Scientist: What surface does this nanobody cover?

Colleague: A largely hydrophobic patch of helices and loops, with polar edges, on a glutathione S-transferase from Magnaporthaceae. All structures and outcomes here are computed, not measured.

Scientist: The target is: MAPFATIYAYPDNPRVKRAQVIAALNGLELHVPGPDEWQFGVANQAPEWKAKFPLGKVPAMETADGLRVTEGGAICAHIAGSGPLADQLLGKTVAERSLVWRWSLFADSELVGSVIPVLIGYVFKLAPANPAAHDAAAAGLQRALVALDAEFKDGKAFLVGDKLSMADVMVGGALFFAAGFMLDEEMAKAAPNVVKYMAGLSTIPEIKNVFGEWKPTAVRIPKE

The starting binder, numbered sequentially rather than by an antibody scheme, is: QVQLVESGGGLVQAGGSLRLSCTASGRTGGIVGMAWFRQAPGKEREFLATVLFIDGSIYYMDSVKGRFTISRDKGKNTVYLQMDSLKPEDTAVYYCTAVQGFIPPKQYWGQGTQVTVSS

A model of the two together, with the target as the first chain:
């Protein structure tokens, strides 16, 4: 039986994890080639691969029926719209669809985007430590968390409506990523509603199976 | 395991050029970036240039920007450092590094290649 789609990625790509959650919610099978089948850094630069995906970047999806989709959010949206939970995951009304889009963009721009600049020097150690970049990342992430915390002041369980949507998977995935190194226990104390929200999300089997338990790092990755 | 082998070092006159290469071999799937560092005698190892395989981003230390160029052999785990307008101060052992995986990443280093710039 052919999978619904193949997603090409580098190992442990957090954007692919979000797609895997959405696929599981819709009962869709994804094939994510391992390094023995498809070698990131080599295969995505081959001419025949770039004929399909001209930027040579990952994640990149090819569906069983030949659709090619790049951009992590677009990949997630296509998977969300391809199964029985499409209306729940993408939003049923114009207003709900707008909010799902809003939070999906927020996840990548305000959450993931705040911490990307510190990856090269602090996570990969392929550049010197940059304390100014570290300070900016912490400030940007904290600002985004405070804004997100305010969204949950009424105790709601999900970002859009009363059911899990793609907004929650996109935001949740970004928070799982940031919790590994920048979103520490100290920062989490300023966002108690987000902590409660993530505890609730972590009980959902499809999220738990892919992301595990959400746990802010005890201490933020050191600035120096 | 990933092994890194640098080559292209040697003796060159001030104002001259050298091209270093570094090839990653072994279990190289999942390398997310490669970089060049150098270490002069009695000094700490210093960053020079990086290419990220994730998105193609390139970064340089300010003091070598415009003189040094990092590039990647298309579709391979080989990177080059083109060093132009060399100065005696560039004399050092030049090291290649590669990072594999994302969280937690694992970093590998080559044995180094000597570059000596005579006045």
């Amino acid at each position: 039986m052919a999978p619904f789609a193949t997603i090409y990625a580098y190992p442990d790509n957090p954007r692919v994890k979000r797609a895997q959650v959405i696929a599981a919610l819709n009962g869709l099978e994804l094939h994510v080639p391992g390094p023995d089948e498809w070698q990131f850094g080599v295969a995505n630069q081959a001419p025949e691969w770039k004929a399909k995906f001209p930027l040579g970047k990952v994640p990149a999806m090819e569906t069983a029926d030949g659709l090619r989709v790049t951009e992590g959010g677009a990949i997630c949206a296509h998977i969300a719209g391809s199964g029985p939970l499409a209306d729940q995951l993408l939003g049923k009304t114009v207003a709900e669809r707008s909010l799902v889009w809003r939070w999906s963009l927020f996840a990548d721009s305000e959450l993931v985007g705040s911490v990307i600049p510190v990856l090269i020097g602090y996570v990969f150690k392929l550049a010197p430590a940059n304390p100014a970049a570290h300070d900016a990342a912490a400030a940007g992430l904290q600002r985004a968390l405070v804004a997100l915390d305010a969204e949950f002041k009424d105790g709601k369980a999900f970002l859009v409506g009363d059911k899990l949507s793609m907004a929650d998977v996109m935001v949740g995935g970004a928070l799982f990523f940031a919790a590994g190194f920048m979103l520490d226990e100290e920062m989490a104390k300023a966002a108690p509603n987000v902590v409660k929200y993530m505890a609730g999300l972590s009980t959902i089997p499809e999220i738990k199976n892919v992301f595990g338990e959400w746990k802010p790092t005890a201490v933020r990755i050191p600035k120096e | 395991q990933v092994q890194l082998v640098e080559s292209g070092g040697g003796l060159v006159q001030a104002g001259g050029s050298l091209r270093l290469s570094c090839t990653a071999s072994g279990r190289t799937g999942g390398i997310v970036g490669m970089a060049w560092f150098r270490q002069a005698p009695g000094k700490e190892r210093e960053f020079l240039a990086t290419v990220l395989f994730i998105d193609g981003s390139i970064y340089y230390m300010d003091s070598v920007k415009g003189r040094f160029t990092i590039s990647r052999d298309k579709g391979k785990n080989t990177v080059y450092l083109q060093m132009d307008s060399l100065k005696p101060e560039d004399t050092a052992v030049y090291y290649c590094t590669a990072v594999q995986g994302f969280i937690p990443p694992k970093q590998y280093w080559g044995q180094g290649t000597q570059v000596t710039v005579s006045s």

Binder Val99 in CDR3 rests against target Phe124 and Leu126. What does valine 99 to alanine do?

Colleague: Predicted affinity rises, making this the working design. Alanine keeps both contacts, and binder Ala35 now meets Leu126, so the smaller side chain may let the surfaces settle closer.

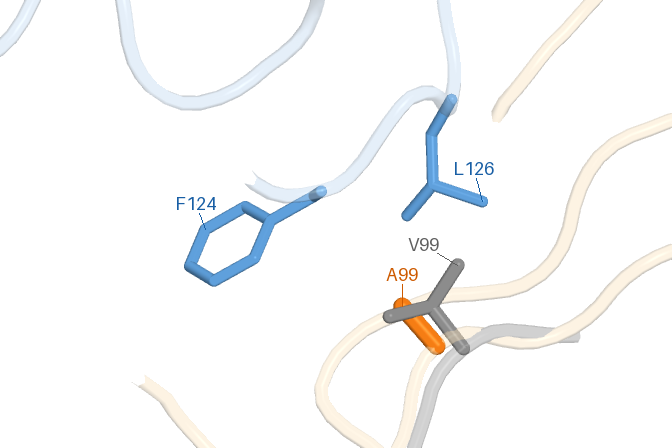
Valine 99 to alanine beside Phe124 and Leu126, with the old side chain gray, the new one orange and target residues blue. Dashes in these pictures mark polar contacts in a single prediction; the text follows the consensus of the predictions, so the two can differ.

Scientist: What about phenylalanine 53 to leucine, isoleucine 103 to phenylalanine and glutamine 107 to asparagine? The originals respectively graze target Phe40 and Gly41, contact Phe177 and Phe181, and brush Phe124 through Leu126.

Colleague: Predicted affinity holds steady, so none is kept. Leu53 leans on target Phe40, Phe103 retains its predecessor's partners, and Asn107 hydrogen-bonds to Phe124's backbone. Losing the salt bridge from binder Arg27 to target Asp36 may offset any gains.

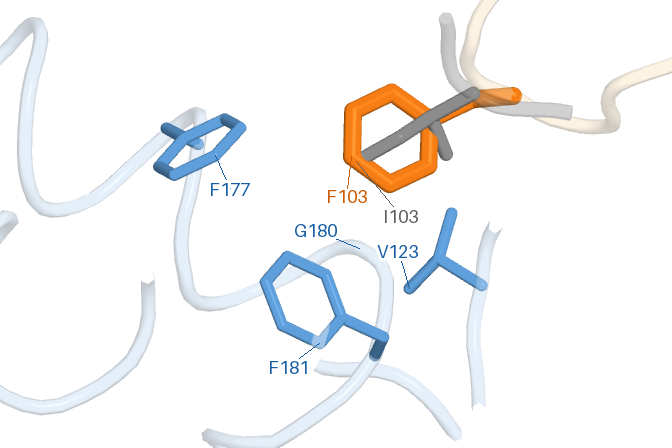
Isoleucine 103 to phenylalanine, with target Val123, Phe177, Gly180 and Phe181.

Scientist: In CDR1, Val32 touches target Phe124. How does valine 32 to isoleucine fare?

Colleague: The predicted effect is neutral, and the working design stays. The extra carbon reaches target Tyr10 too, apparently adding little.

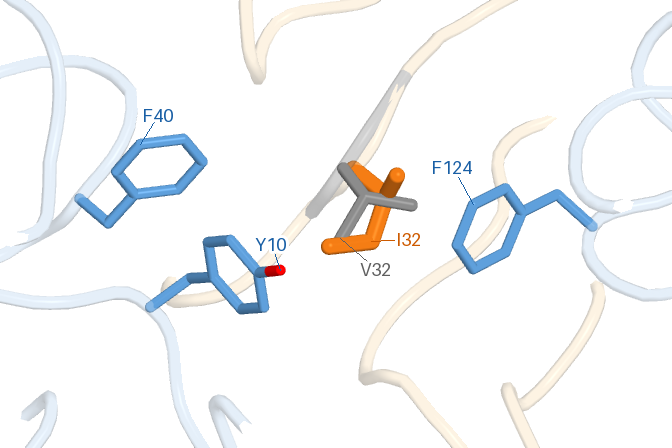
Valine 32 to isoleucine, with target Tyr10, Phe40 and Phe124.

Scientist: Suppose valine 32 to isoleucine comes with isoleucine 58 to threonine and glutamine 107 to histidine. Ile58 has no lasting contact, and Gln107 only skims the target.

Colleague: Predicted affinity is about the same, so these are set aside. Ile32 again reaches target Tyr10, and Thr58 finds no partner. His107 hydrogen-bonds to the backbone of target Val123 and Phe124 and lies against Phe124 and Lys125. Binder Ile54 loses Phe124, perhaps cancelling the benefit.

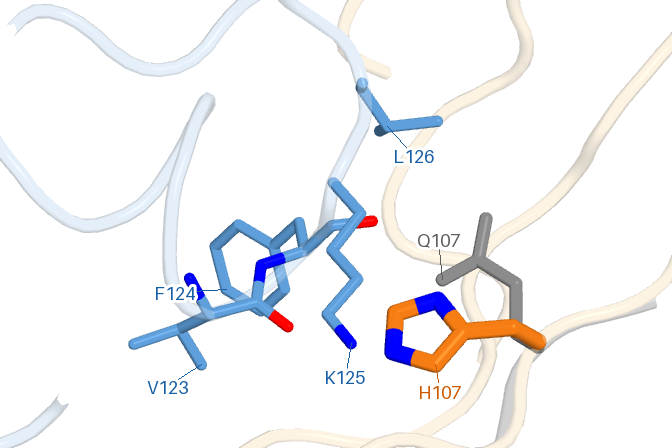
Glutamine 107 to histidine, with target Val123, Phe124, Lys125 and Leu126.

Scientist: And aspartate 55 to glutamate, tyrosine 59 to histidine and proline 105 to tyrosine? Asp55 grazes target Lys57, Tyr59 contacts Ile120, and Pro105 sits on Val123 and Phe124.

Colleague: That design is predicted to weaken binding and is dropped. Glu55 has no steady contact, His59 keeps target Ile120, and Tyr105 retains proline's partners while hydrogen-bonding to Val123's backbone. Losing proline's rigidity might hurt, but no substitution can be singled out.

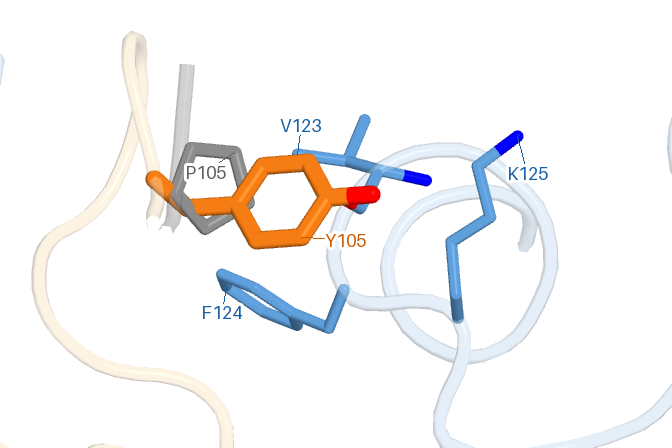
Proline 105 to tyrosine, with target Val123, Phe124 and Lys125.

Scientist: What of tyrosine 59 to phenylalanine alone, at that CDR2 contact with target Ile120?

Colleague: Expected affinity is essentially unchanged, and tyrosine stays. The ring still meets Ile120, suggesting the hydroxyl is dispensable, though binder Ile54 loses target Phe124.

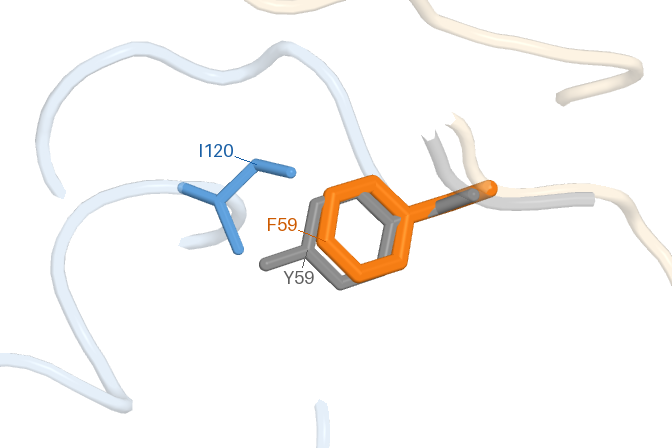
Tyrosine 59 to phenylalanine, with target Ile120.

Scientist: Ile31 in CDR1 just reaches target Phe40. What happens with isoleucine 31 to arginine?

Colleague: Predicted affinity falls, so isoleucine remains. Arginine also only grazes Phe40, and binder Arg27 loses target Asp36. The added positive charge may disturb the loop, although that bridge disappeared earlier without a net cost.

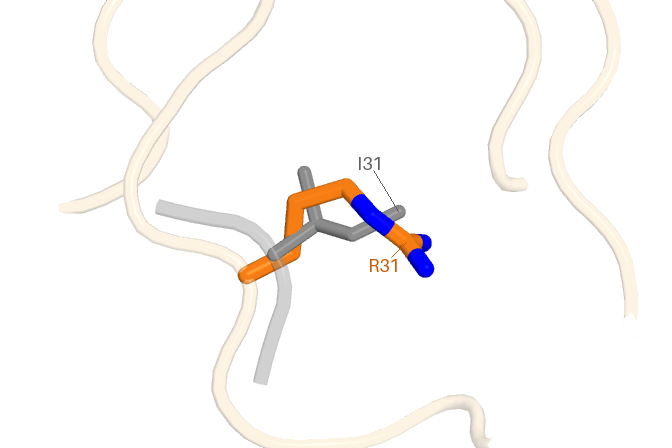
Isoleucine 31 to arginine, with no target residue close enough to draw.

Scientist: Binder Ala35 lies against target Leu126. How about alanine 35 to tryptophan?

Colleague: It is expected to reduce affinity sharply and is discarded. No reliable binding arrangement emerges, probably because the bulky ring takes space Leu126 needs.

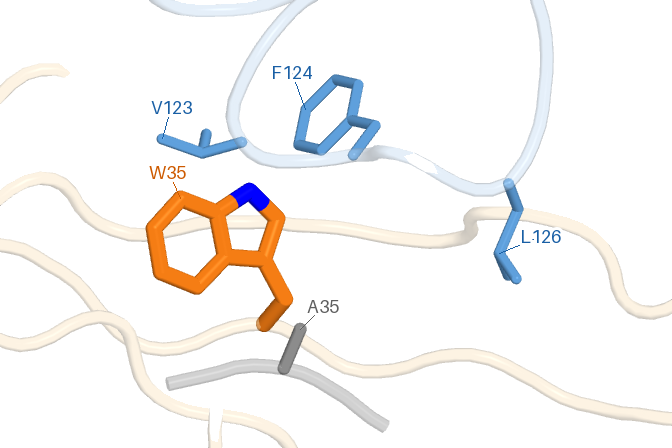
Alanine 35 to tryptophan, with target Val123, Phe124 and Leu126.

Scientist: Thr50 in CDR2 touches target Leu126 and hydrogen-bonds to its backbone. And threonine 50 to aspartate?

Colleague: Predicted affinity is far lower, so threonine stays. The binder's placement becomes uncertain. Aspartate likely buries a charge beside leucine, and it lacks threonine's methyl group and hydrogen-bond-donating hydroxyl.

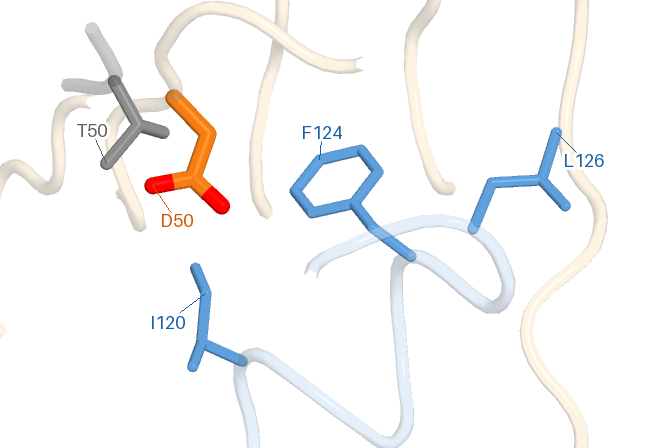
Threonine 50 to aspartate, with target Ile120, Phe124 and Leu126.

Scientist: Consider glycine 33 to tryptophan, phenylalanine 53 to methionine and proline 105 to phenylalanine. Gly33 brushes target Leu126, Phe53 skims Phe40 and Gly41, and Pro105 contacts Val123 and Phe124.

Colleague: The predicted effect is strongly negative, and none carries forward. Without a dependable structure, new contacts are unknown. Trp33 could crowd target Leu126, but the other substitutions may contribute.

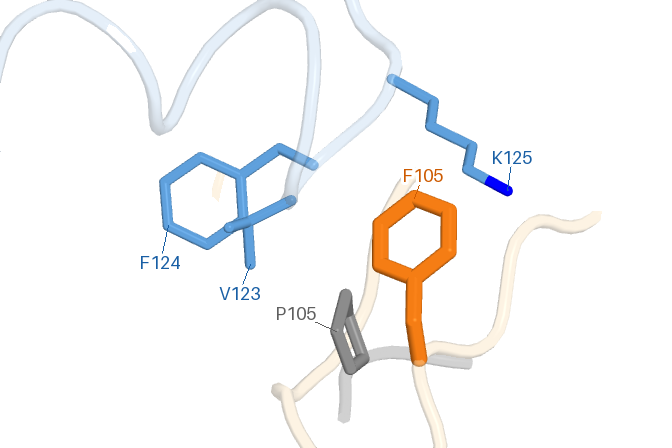
Proline 105 to phenylalanine, overlaid on the earlier design's pose, with target Val123, Phe124 and Lys125.

Scientist: What about valine 32 to isoleucine, tyrosine 59 to methionine and glutamine 107 to histidine? The originals touch target Phe124, contact Ile120 and graze Phe124 through Leu126, respectively.

Colleague: Together they are predicted to strengthen binding, giving a new working design. Ile32 and His107 repeat their earlier contacts, while Met59 only brushes target Ile120 and Ala127. That pair was neutral alongside Thr58, so flexible methionine may help it fit, or keeping Ile58 may matter.

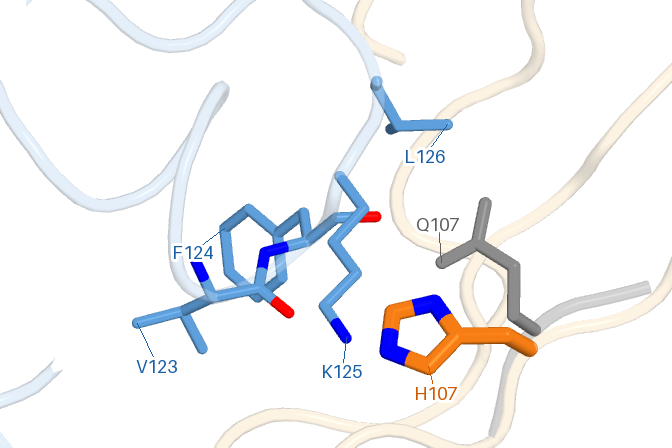
Glutamine 107 to histidine, with target Val123 through Leu126.

Scientist: And threonine 28 to asparagine, glycine 33 to phenylalanine and alanine 35 to aspartate? Thr28 has no steady partner here, Gly33 grazes target Leu126, and Ala35 rests on it.

Colleague: Predicted affinity drops steeply, and the working design stands. No convincing complex emerges. Bulk and charge beside Leu126 are plausible causes, though neither is isolated.

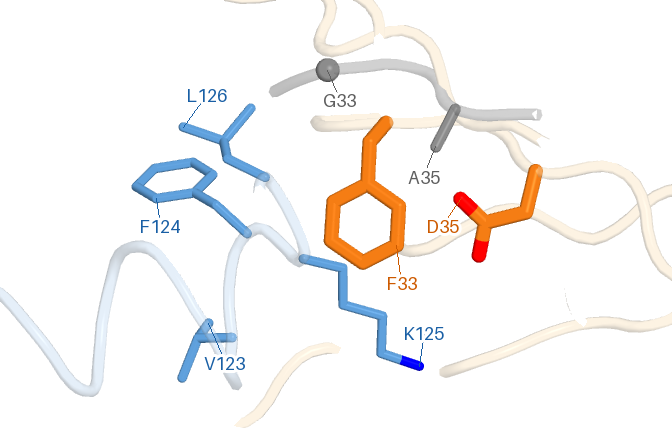
Glycine 33 to phenylalanine and alanine 35 to aspartate, with target Val123 through Leu126.

Scientist: Pro104 in CDR3 makes no consistent target contact. What does proline 104 to asparagine do?

Colleague: It is expected to enhance affinity and joins the working design. Asparagine has no steady contact either, but binder Phe102 gains target Leu119, and binder Phe53 settles on target Phe40. A freer backbone may let the loops adjust.

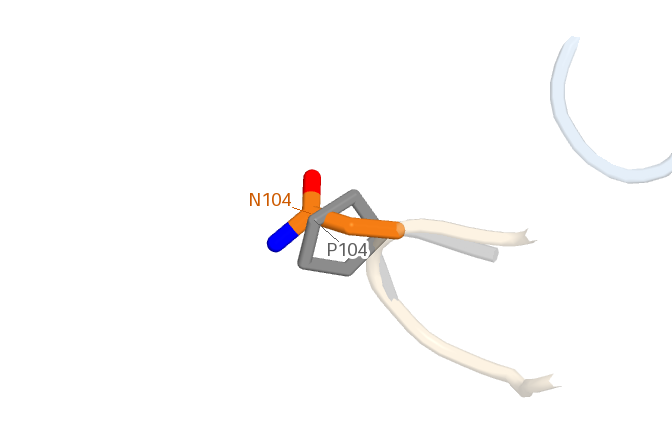
Proline 104 to asparagine, with no target residue near enough to show.

Scientist: How about glycine 30 to valine, leucine 52 to proline and proline 105 to asparagine? Gly30 skims target Pro11 and Phe40, Leu52 contacts Ile120, and Pro105 meets Val123 and Phe124.

Colleague: Predicted affinity is lower, so these are left out. Val30 presses on target Pro11, Pro35 and Phe40, while Pro52 and Asn105 keep the old partners. However, binder Arg27 loses Asp36, and binder His107 leaves Phe124, moving its hydrogen bond to Lys125's backbone. Altered loop shapes may be responsible.

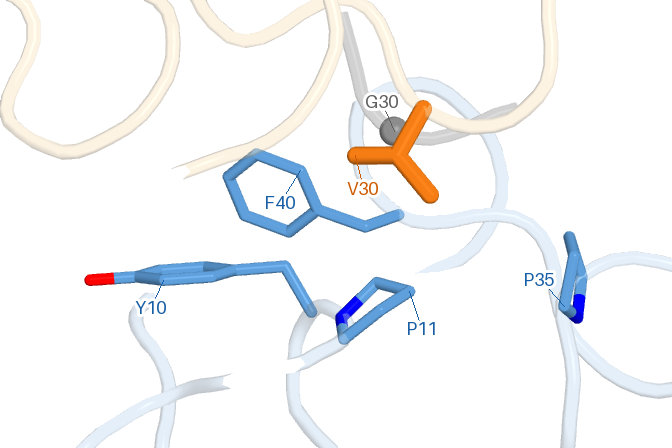
Glycine 30 to valine, with target Tyr10, Pro11, Pro35 and Phe40.

Scientist: Which design is best overall?

Colleague: The one carrying Ile32, Met59, Ala99, Asn104 and His107, with predicted affinity far above the start: QVQLVESGGGLVQAGGSLRLSCTASGRTGGIIGMAWFRQAPGKEREFLATVLFIDGSIMYMDSVKGRFTISRDKGKNTVYLQMDSLKPEDTAVYYCTAAQGFINPKHYWGQGTQVTVSS

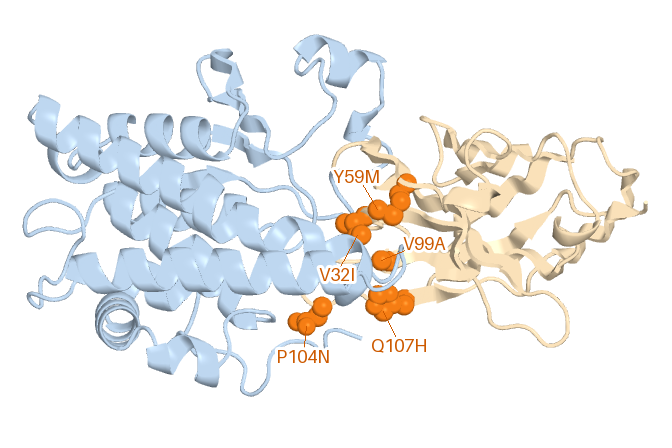
The final complex, with the target pale blue, the binder pale orange and side chains differing from the start as orange spheres.

Scientist: So what does this target want?

Colleague: The predictions favor hydrophobic cover for target Phe124 from binder Ile32, Ala99, Phe102 and Pro105, with aromatic Phe102 also reaching Tyr10, Pro14, Leu119 and Phe177. Around target Leu126, they favor small, uncharged binder residues at 33, 35, 50 and 99, alongside framework Phe47. Hydrophobic binder residues 52 through 54 cover target Ile120, Phe40 and Tyr10.

Binder Thr50 and His107 supply hydrogen bonds to the target backbone, Arg27 pairs with target Asp36, and asparagine is preferred over proline at binder 104. Avoid bulk or negative charge beside Leu126, and arginine at binder 31. Be cautious about replacing binder Pro105: every design doing so has lower predicted affinity, though each also carries other substitutions.